User: A ferredoxin surface mixes exposed hydrophobic side chains with charged groups and loops rich in cysteine and proline. How does a binder cover the greasy parts without stranding polar groups away from water? My target is a bacterial 4Fe-4S ferredoxin, the delta subunit of 2-oxoglutarate ferredoxin oxidoreductase.

Target: MKGTAAQATGRIEIDFERCKACELCVPACPKTCIEMGKGINRQGYAAAVFARPGDCTGCAICAEFCPDVCIRVWR

Starting minibinder: SEEAVREAAREFLRENNDILEAVADDEEAEEEFLEKVRDFMRELRENDLSKEEAREAIRDTHREVIALLREHGYDFPLAQ

Folding the sequences together gives this model.
């Protein structure tokens, strides 16, 4: 099973402390991998979280829409 | 301002949601869309656009994306 045509498996890292909870990354993800979290960062914002990592393709659209440059993407 | 950039980005996502969903599983089309998104967001961040200028940029980018994706076999109607 492994070693056949691999599906695009991506991941992201959201900088918890830089996020200002603008929520743009949520609708920007075509696979709905991102939700707003319950944790409050040092700025007082409920930062976004990578809630469904198994569906991510590494497209980086979420990162492009993040105005605070909080998201790093791997493919 | 940061709030103006966020509002324009939100409007852009609203106007282009059908395209984003349509190309989600097509890596080549998705990359073309991403390149246009990157250009649009750079314009917003670097040029301090007025509200009307931002809306024009959204429409221009939408038109460019539709034209580009036609080359990849997508047929989105142009908004008037």
């Amino acid at each position: 099973m492994k070693g056949t045509a691999a599906q695009a498996t991506g991941r992201i890292e959201i900088d918890f402390e830089r996020c200002k909870a603008c929520e743009l990354c949520v609708p920007a993800c075509p696979k709905t991998c991102i939700e707003m979290g319950k944790g409050i960062n040092r700025q007082g914002y409920a930062a976004a979280v990578f809630a469904r990592p198994g569906d991510c393709t590494g497209c980086a659209i979420c990162a492009e829409f993040c105005p605070d440059v909080c998201i790093r993407v791997w493919r | 301002s940061e709030e103006a950039v966020r509002e324009a980005a939100r409007e852009f996502l609203r106007e282009n949601n059908d395209i984003l969903e349509a190309v989600a599983d097509d890596e080549e089309a998705e990359e073309e869309f991403l390149e246009k998104v990157r250009d649009f967001m750079r314009e917003l961040r670097e040029n301090d656009l007025s509200k009307e200028e931002a809306r024009e940029a959204i429409r221009d980018t939408h038109r460019e994306v539709i034209a580009l994706l036609r080359e990849h076999g997508y047929d989105f109607p142009l908004a008037q």

Expert: It has to match both shape and chemistry, and this 80-residue binder presents mainly its first two helices to the site. All structures and binding outcomes here are computed, and none is measured. Each candidate is built from, and compared with, the best so far, called the working design.

User: What would you expect from N17R in the binder?

Expert: Expect stronger binding, probably. N17, on helix 1, has no stable partner, whereas arginine hydrogen-bonds to the backbone of target P27 and C29. Its longer side chain likely reaches carbonyls that asparagine cannot. N17R enters the working design.

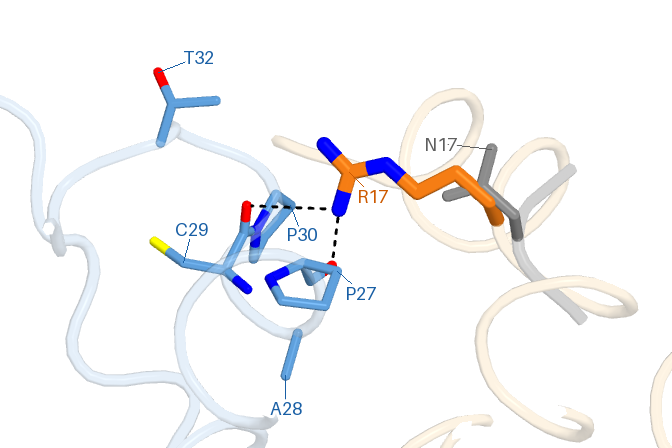
N17R near target P27 and C29, with the old side chain gray, the new one orange and target residues blue. Here and below, any dashes link polar atoms that lie close in one sampled model; only those that persist from model to model count as bonds in the text.

User: Would E30H outcompete the working design?

Expert: No, it is predicted to lose. E30, on helix 2, rests against target C59, and with histidine the binder has no reliable placement. Losing negative charge near target R75 may matter.

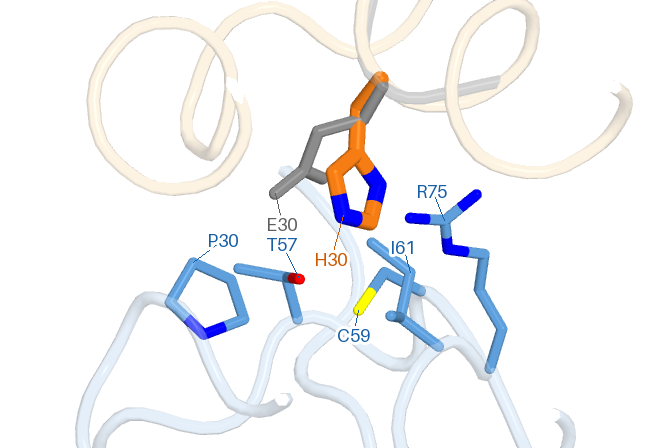
E30H, overlaid on the earlier pose, near target C59 and R75.

User: Does the binder attach better after F12V?

Expert: No, it is predicted to attach far less well. Binder F12 lies against target F65, while the valine candidate finds no convincing pose. A short, branched side chain probably cannot replace the contact between aromatic rings.

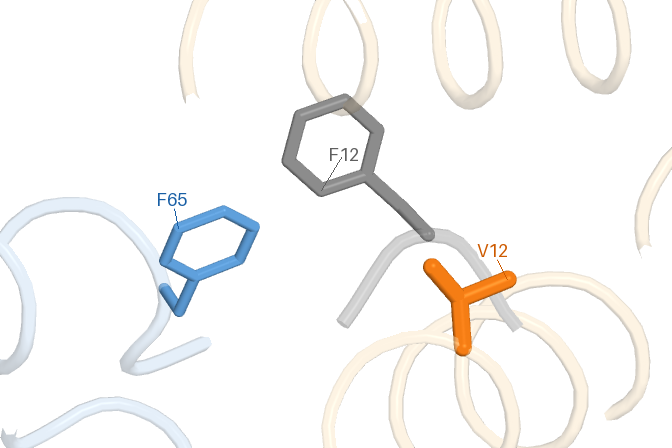
F12V beside target F65.

User: What should I expect from L13F?

Expert: Expect much weaker binding. Binder L13 nestles among target P27, A28 and F65, and phenylalanine leaves the complex uncertain. The ring is still hydrophobic but may be too bulky for this space.

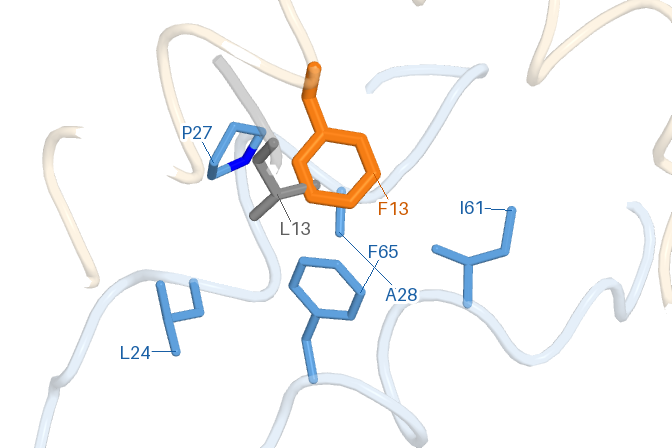
L13F among target P27, A28 and F65.

User: Would A9G beat the working design?

Expert: No, it loses heavily in the prediction. Binder A9 touches target L24 and F65, and no dependable pose emerges with glycine. Removing the methyl group plausibly costs packing and loosens helix 1.

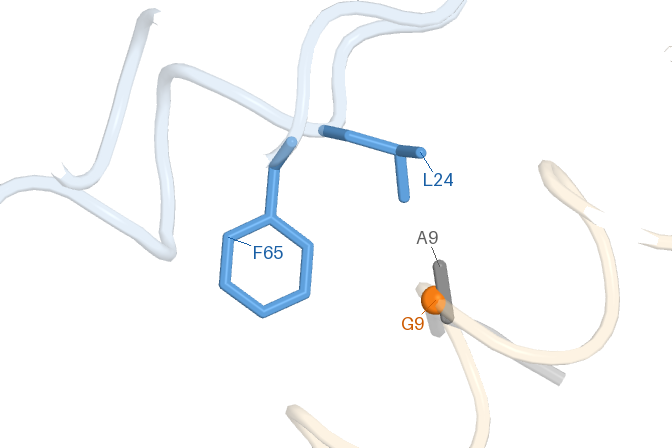
A9G beside target L24 and F65.

User: Does R45Y make the binder hold more tightly?

Expert: No, the predicted hold is weaker. In the working design, R45 on helix 2 hydrogen-bonds to the backbone of target E64. Tyrosine only grazes target P67, apparently a poor exchange for that bond.

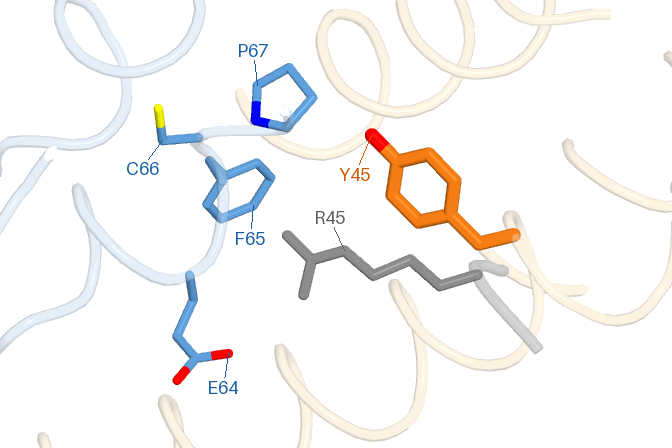
R45Y near target E64 and P67.

User: What would L13V do?

Expert: Expect far weaker binding. Leucine's fit against target P27, A28 and F65 gives way to an unresolved pose. Since both smaller and larger residues fare badly, this position seems to need leucine's shape as well as its hydrophobicity.

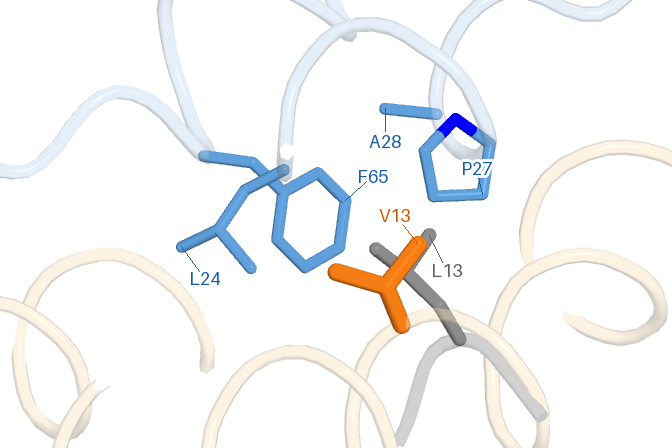
L13V among target P27, A28 and F65.

User: Would the L34F candidate win against the working design?

Expert: No, it is expected to lose. L34, on helix 2, contacts target A60 and I61, but the candidate cannot be placed with confidence. A rigid ring may fit this surface less easily.

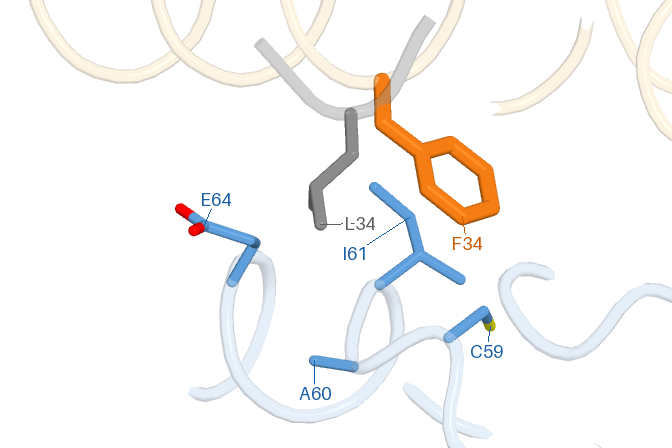
L34F near target A60 and I61.

User: Is attachment better with L20R?

Expert: No, it is predicted to be much worse. Binder L20 covers target A28 and P30, and arginine yields no trustworthy arrangement. Those nonpolar side chains would offer little compensation for stripping water from a charge.

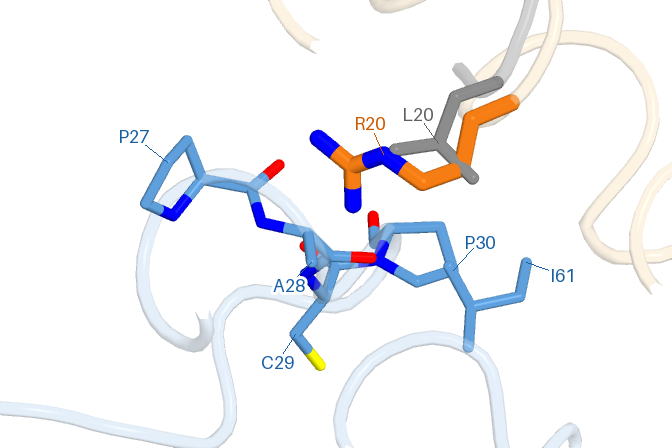
L20R, overlaid on the earlier pose, near target A28 and P30.

User: What would you expect from R6N+R10Y+R45Y?

Expert: Expect weaker binding, likely. Binder R6 touches target L24 and P67 and forms a salt bridge with D68. Binder R10 also meets target L24, and binder R45 bonds to the target backbone. Replacing them leaves the pose in doubt. R45Y is unfavorable alone, but the effects of the other substitutions cannot be separated.

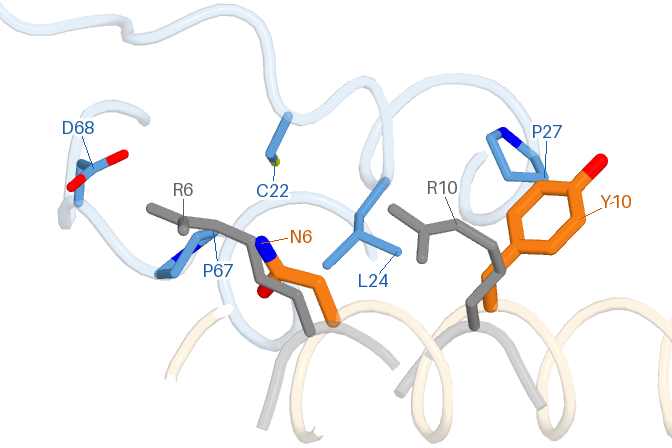
R6N+R10Y near target L24, P67 and D68.

User: Would R45A outcompete the working design?

Expert: No, it is predicted to fall behind. Alanine gives up the hydrogen bond to target E64's backbone and finds no lasting contact. Binder E2 also no longer sits near the like-charged target D68, but any relief seems insufficient. As with tyrosine, the likely loss is arginine's long-reaching donor group.

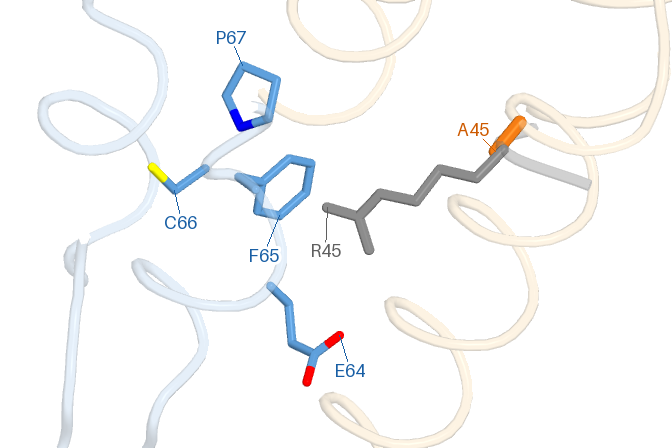
R45A near target E64 and P67.

User: Does the binder attach better after M41L?

Expert: Yes, it is predicted to attach better. M41, on helix 2, contacts target F65, while leucine lies against both E64 and F65. Its less flexible side chain may fit more snugly. The close approach of binder E2 to target D68 disappears here too. M41L joins N17R in the working design.

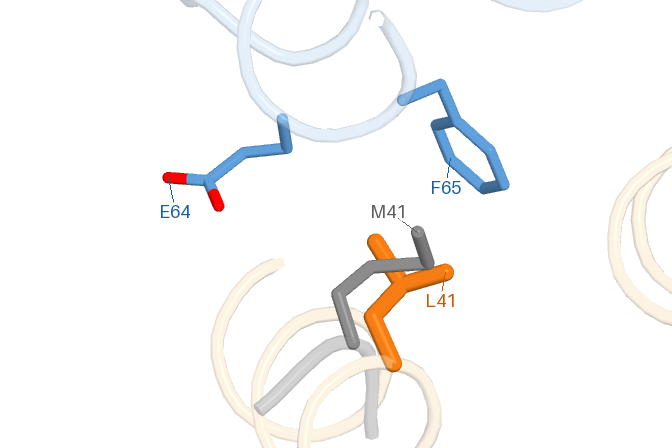
M41L beside target E64 and F65.

User: What should I expect from A9M?

Expert: Expect weaker binding, probably. Methionine touches target L24 and F65 just as alanine does, and binder E30 picks up contact with target C59. These contacts do not explain the decline.

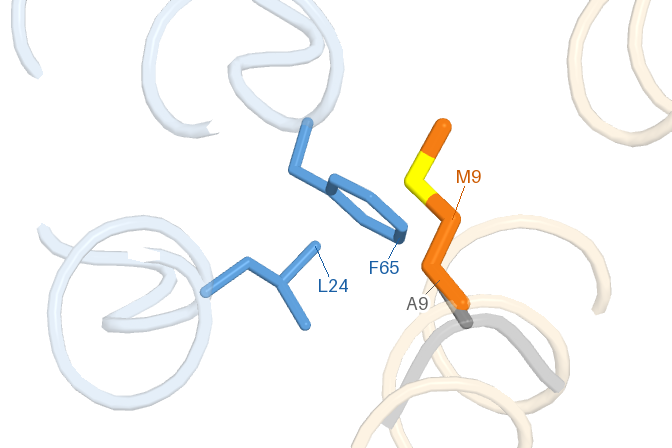
A9M beside target L24 and F65.

User: Would L13W beat the working design?

Expert: No, it is predicted to lose by a wide margin. Where leucine fits against target P27, A28 and F65, tryptophan gives no credible pose. Together with phenylalanine and valine, it suggests a space with strict limits on size and shape.

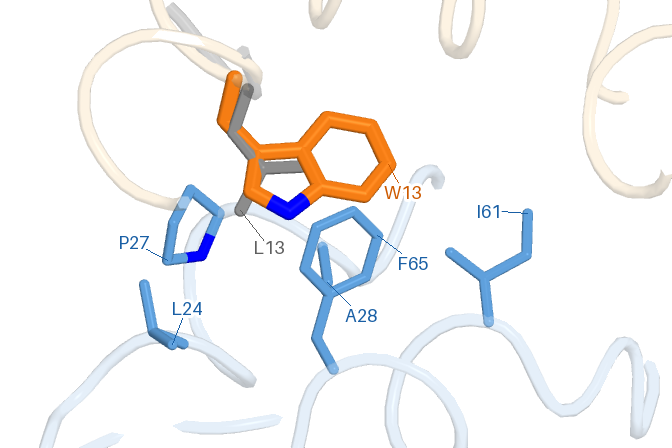
L13W, overlaid on the earlier pose, among target P27, A28 and F65.

User: Does E27Q+R38Y+L41Y improve attachment?

Expert: No, modelled attachment is far weaker. Beforehand, binder E27 brushes target R75, binder R38 forms a salt bridge with target E64, and binder L41 covers target E64 and F65. Afterward the placement is unclear. The lost charge pair or crowding by tyrosines could be responsible, but no single substitution can be blamed.

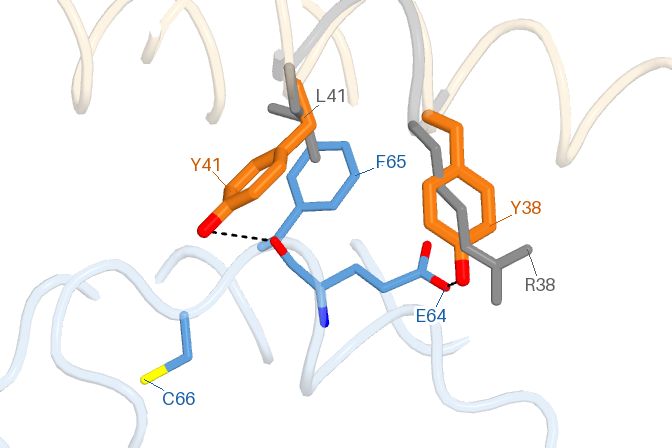
R38Y+L41Y near target E64 and F65.

User: What would you expect from E15D+L20I+D60E?

Expert: Expect roughly unchanged binding. Binder positions 15 and 60 have no persistent target contact before or after. Isoleucine at 20 keeps target P30 but loses A28, while binder E30 and F33 gain contact with target C59 and I61, respectively. These shifts may offset one another, and the working design stays as it is.

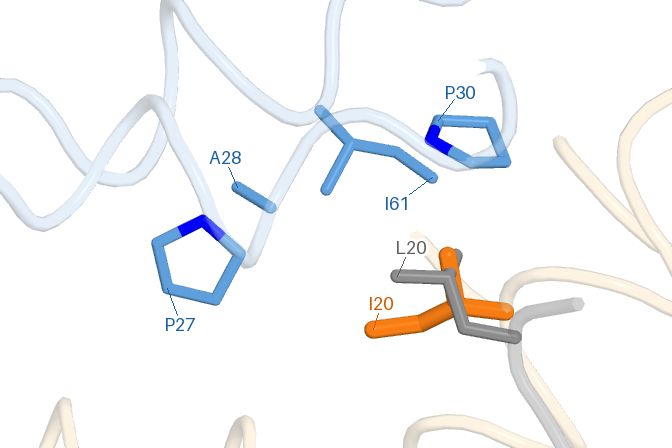
L20I near target A28 and P30.

User: Would A9E+L20I+D60E outcompete the working design?

Expert: Yes, it is predicted to win. Binder E9 keeps alanine's contacts with target L24 and F65, perhaps using its methylene groups while its charge stays in water. Binder I20 again keeps only target P30, and binder E60 stays out of the interface. Elsewhere, binder R6, E30 and F33 gain contact with target P67, C59 and I61, respectively, while binder R10 loses a hydrogen bond to the backbone of target C22.

Comparison with the previous candidate points toward A9E, but E15D also differs, so the credit is uncertain. All three substitutions are carried forward.

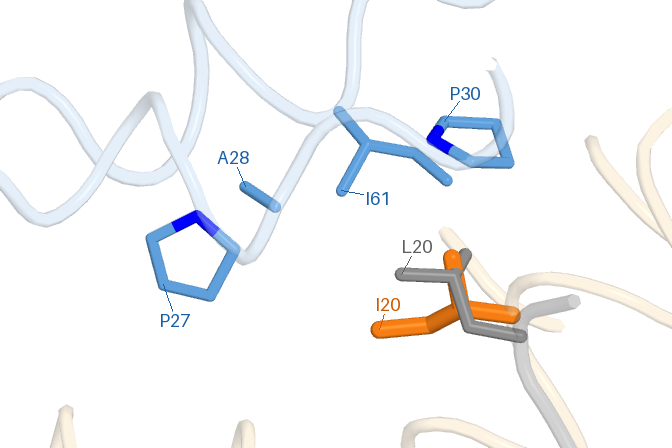
L20I with target P27, A28, P30 and I61.

User: Which design is best overall?

Expert: The one carrying A9E+N17R+L20I+M41L+D60E. It is predicted to bind far better than the starting design, with a confidently modelled interface.

Final sequence: SEEAVREAEREFLRENRDIIEAVADDEEAEEEFLEKVRDFLRELRENDLSKEEAREAIRETHREVIALLREHGYDFPLAQ

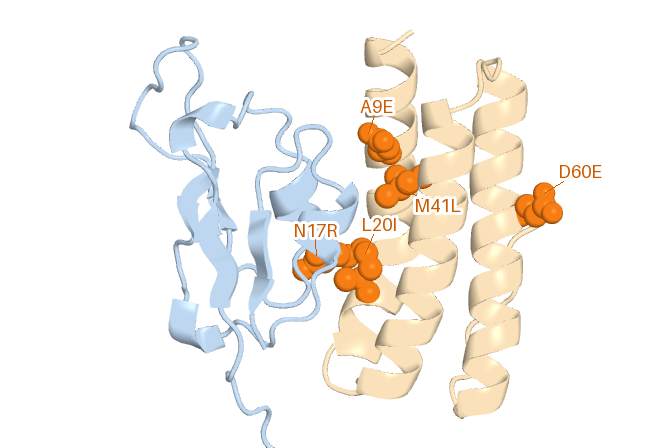
The final complex, with the target pale blue, the binder pale orange and side chains that differ from the start as orange spheres.

User: What does this target want from a binder?

Expert: The predictions favor a closely fitted hydrophobic center. Target F65 is surrounded by binder F12, L13, V37 and L41, with an aromatic ring favored at 12 and leucine at 13 and 41. Binder F33 and L34 cover target I61, and leucine or isoleucine at 20 suits target P30. Binder position 9 accepts alanine or, in the final combination, glutamate, but fares worse with glycine or methionine.

Around that center, they favor long polar side chains. Binder arginines at 17 and 45 reach the target backbone, and binder R38 pairs with target E64. Binder D25 meets target K31, while binder E27 and E30 meet target R75, though most of these salt bridges are not probed individually.

They argue against shrinking binder F12, resizing L13, putting a ring at 34, placing arginine at 20 or histidine at 30, and giving up the backbone hydrogen bond from R45.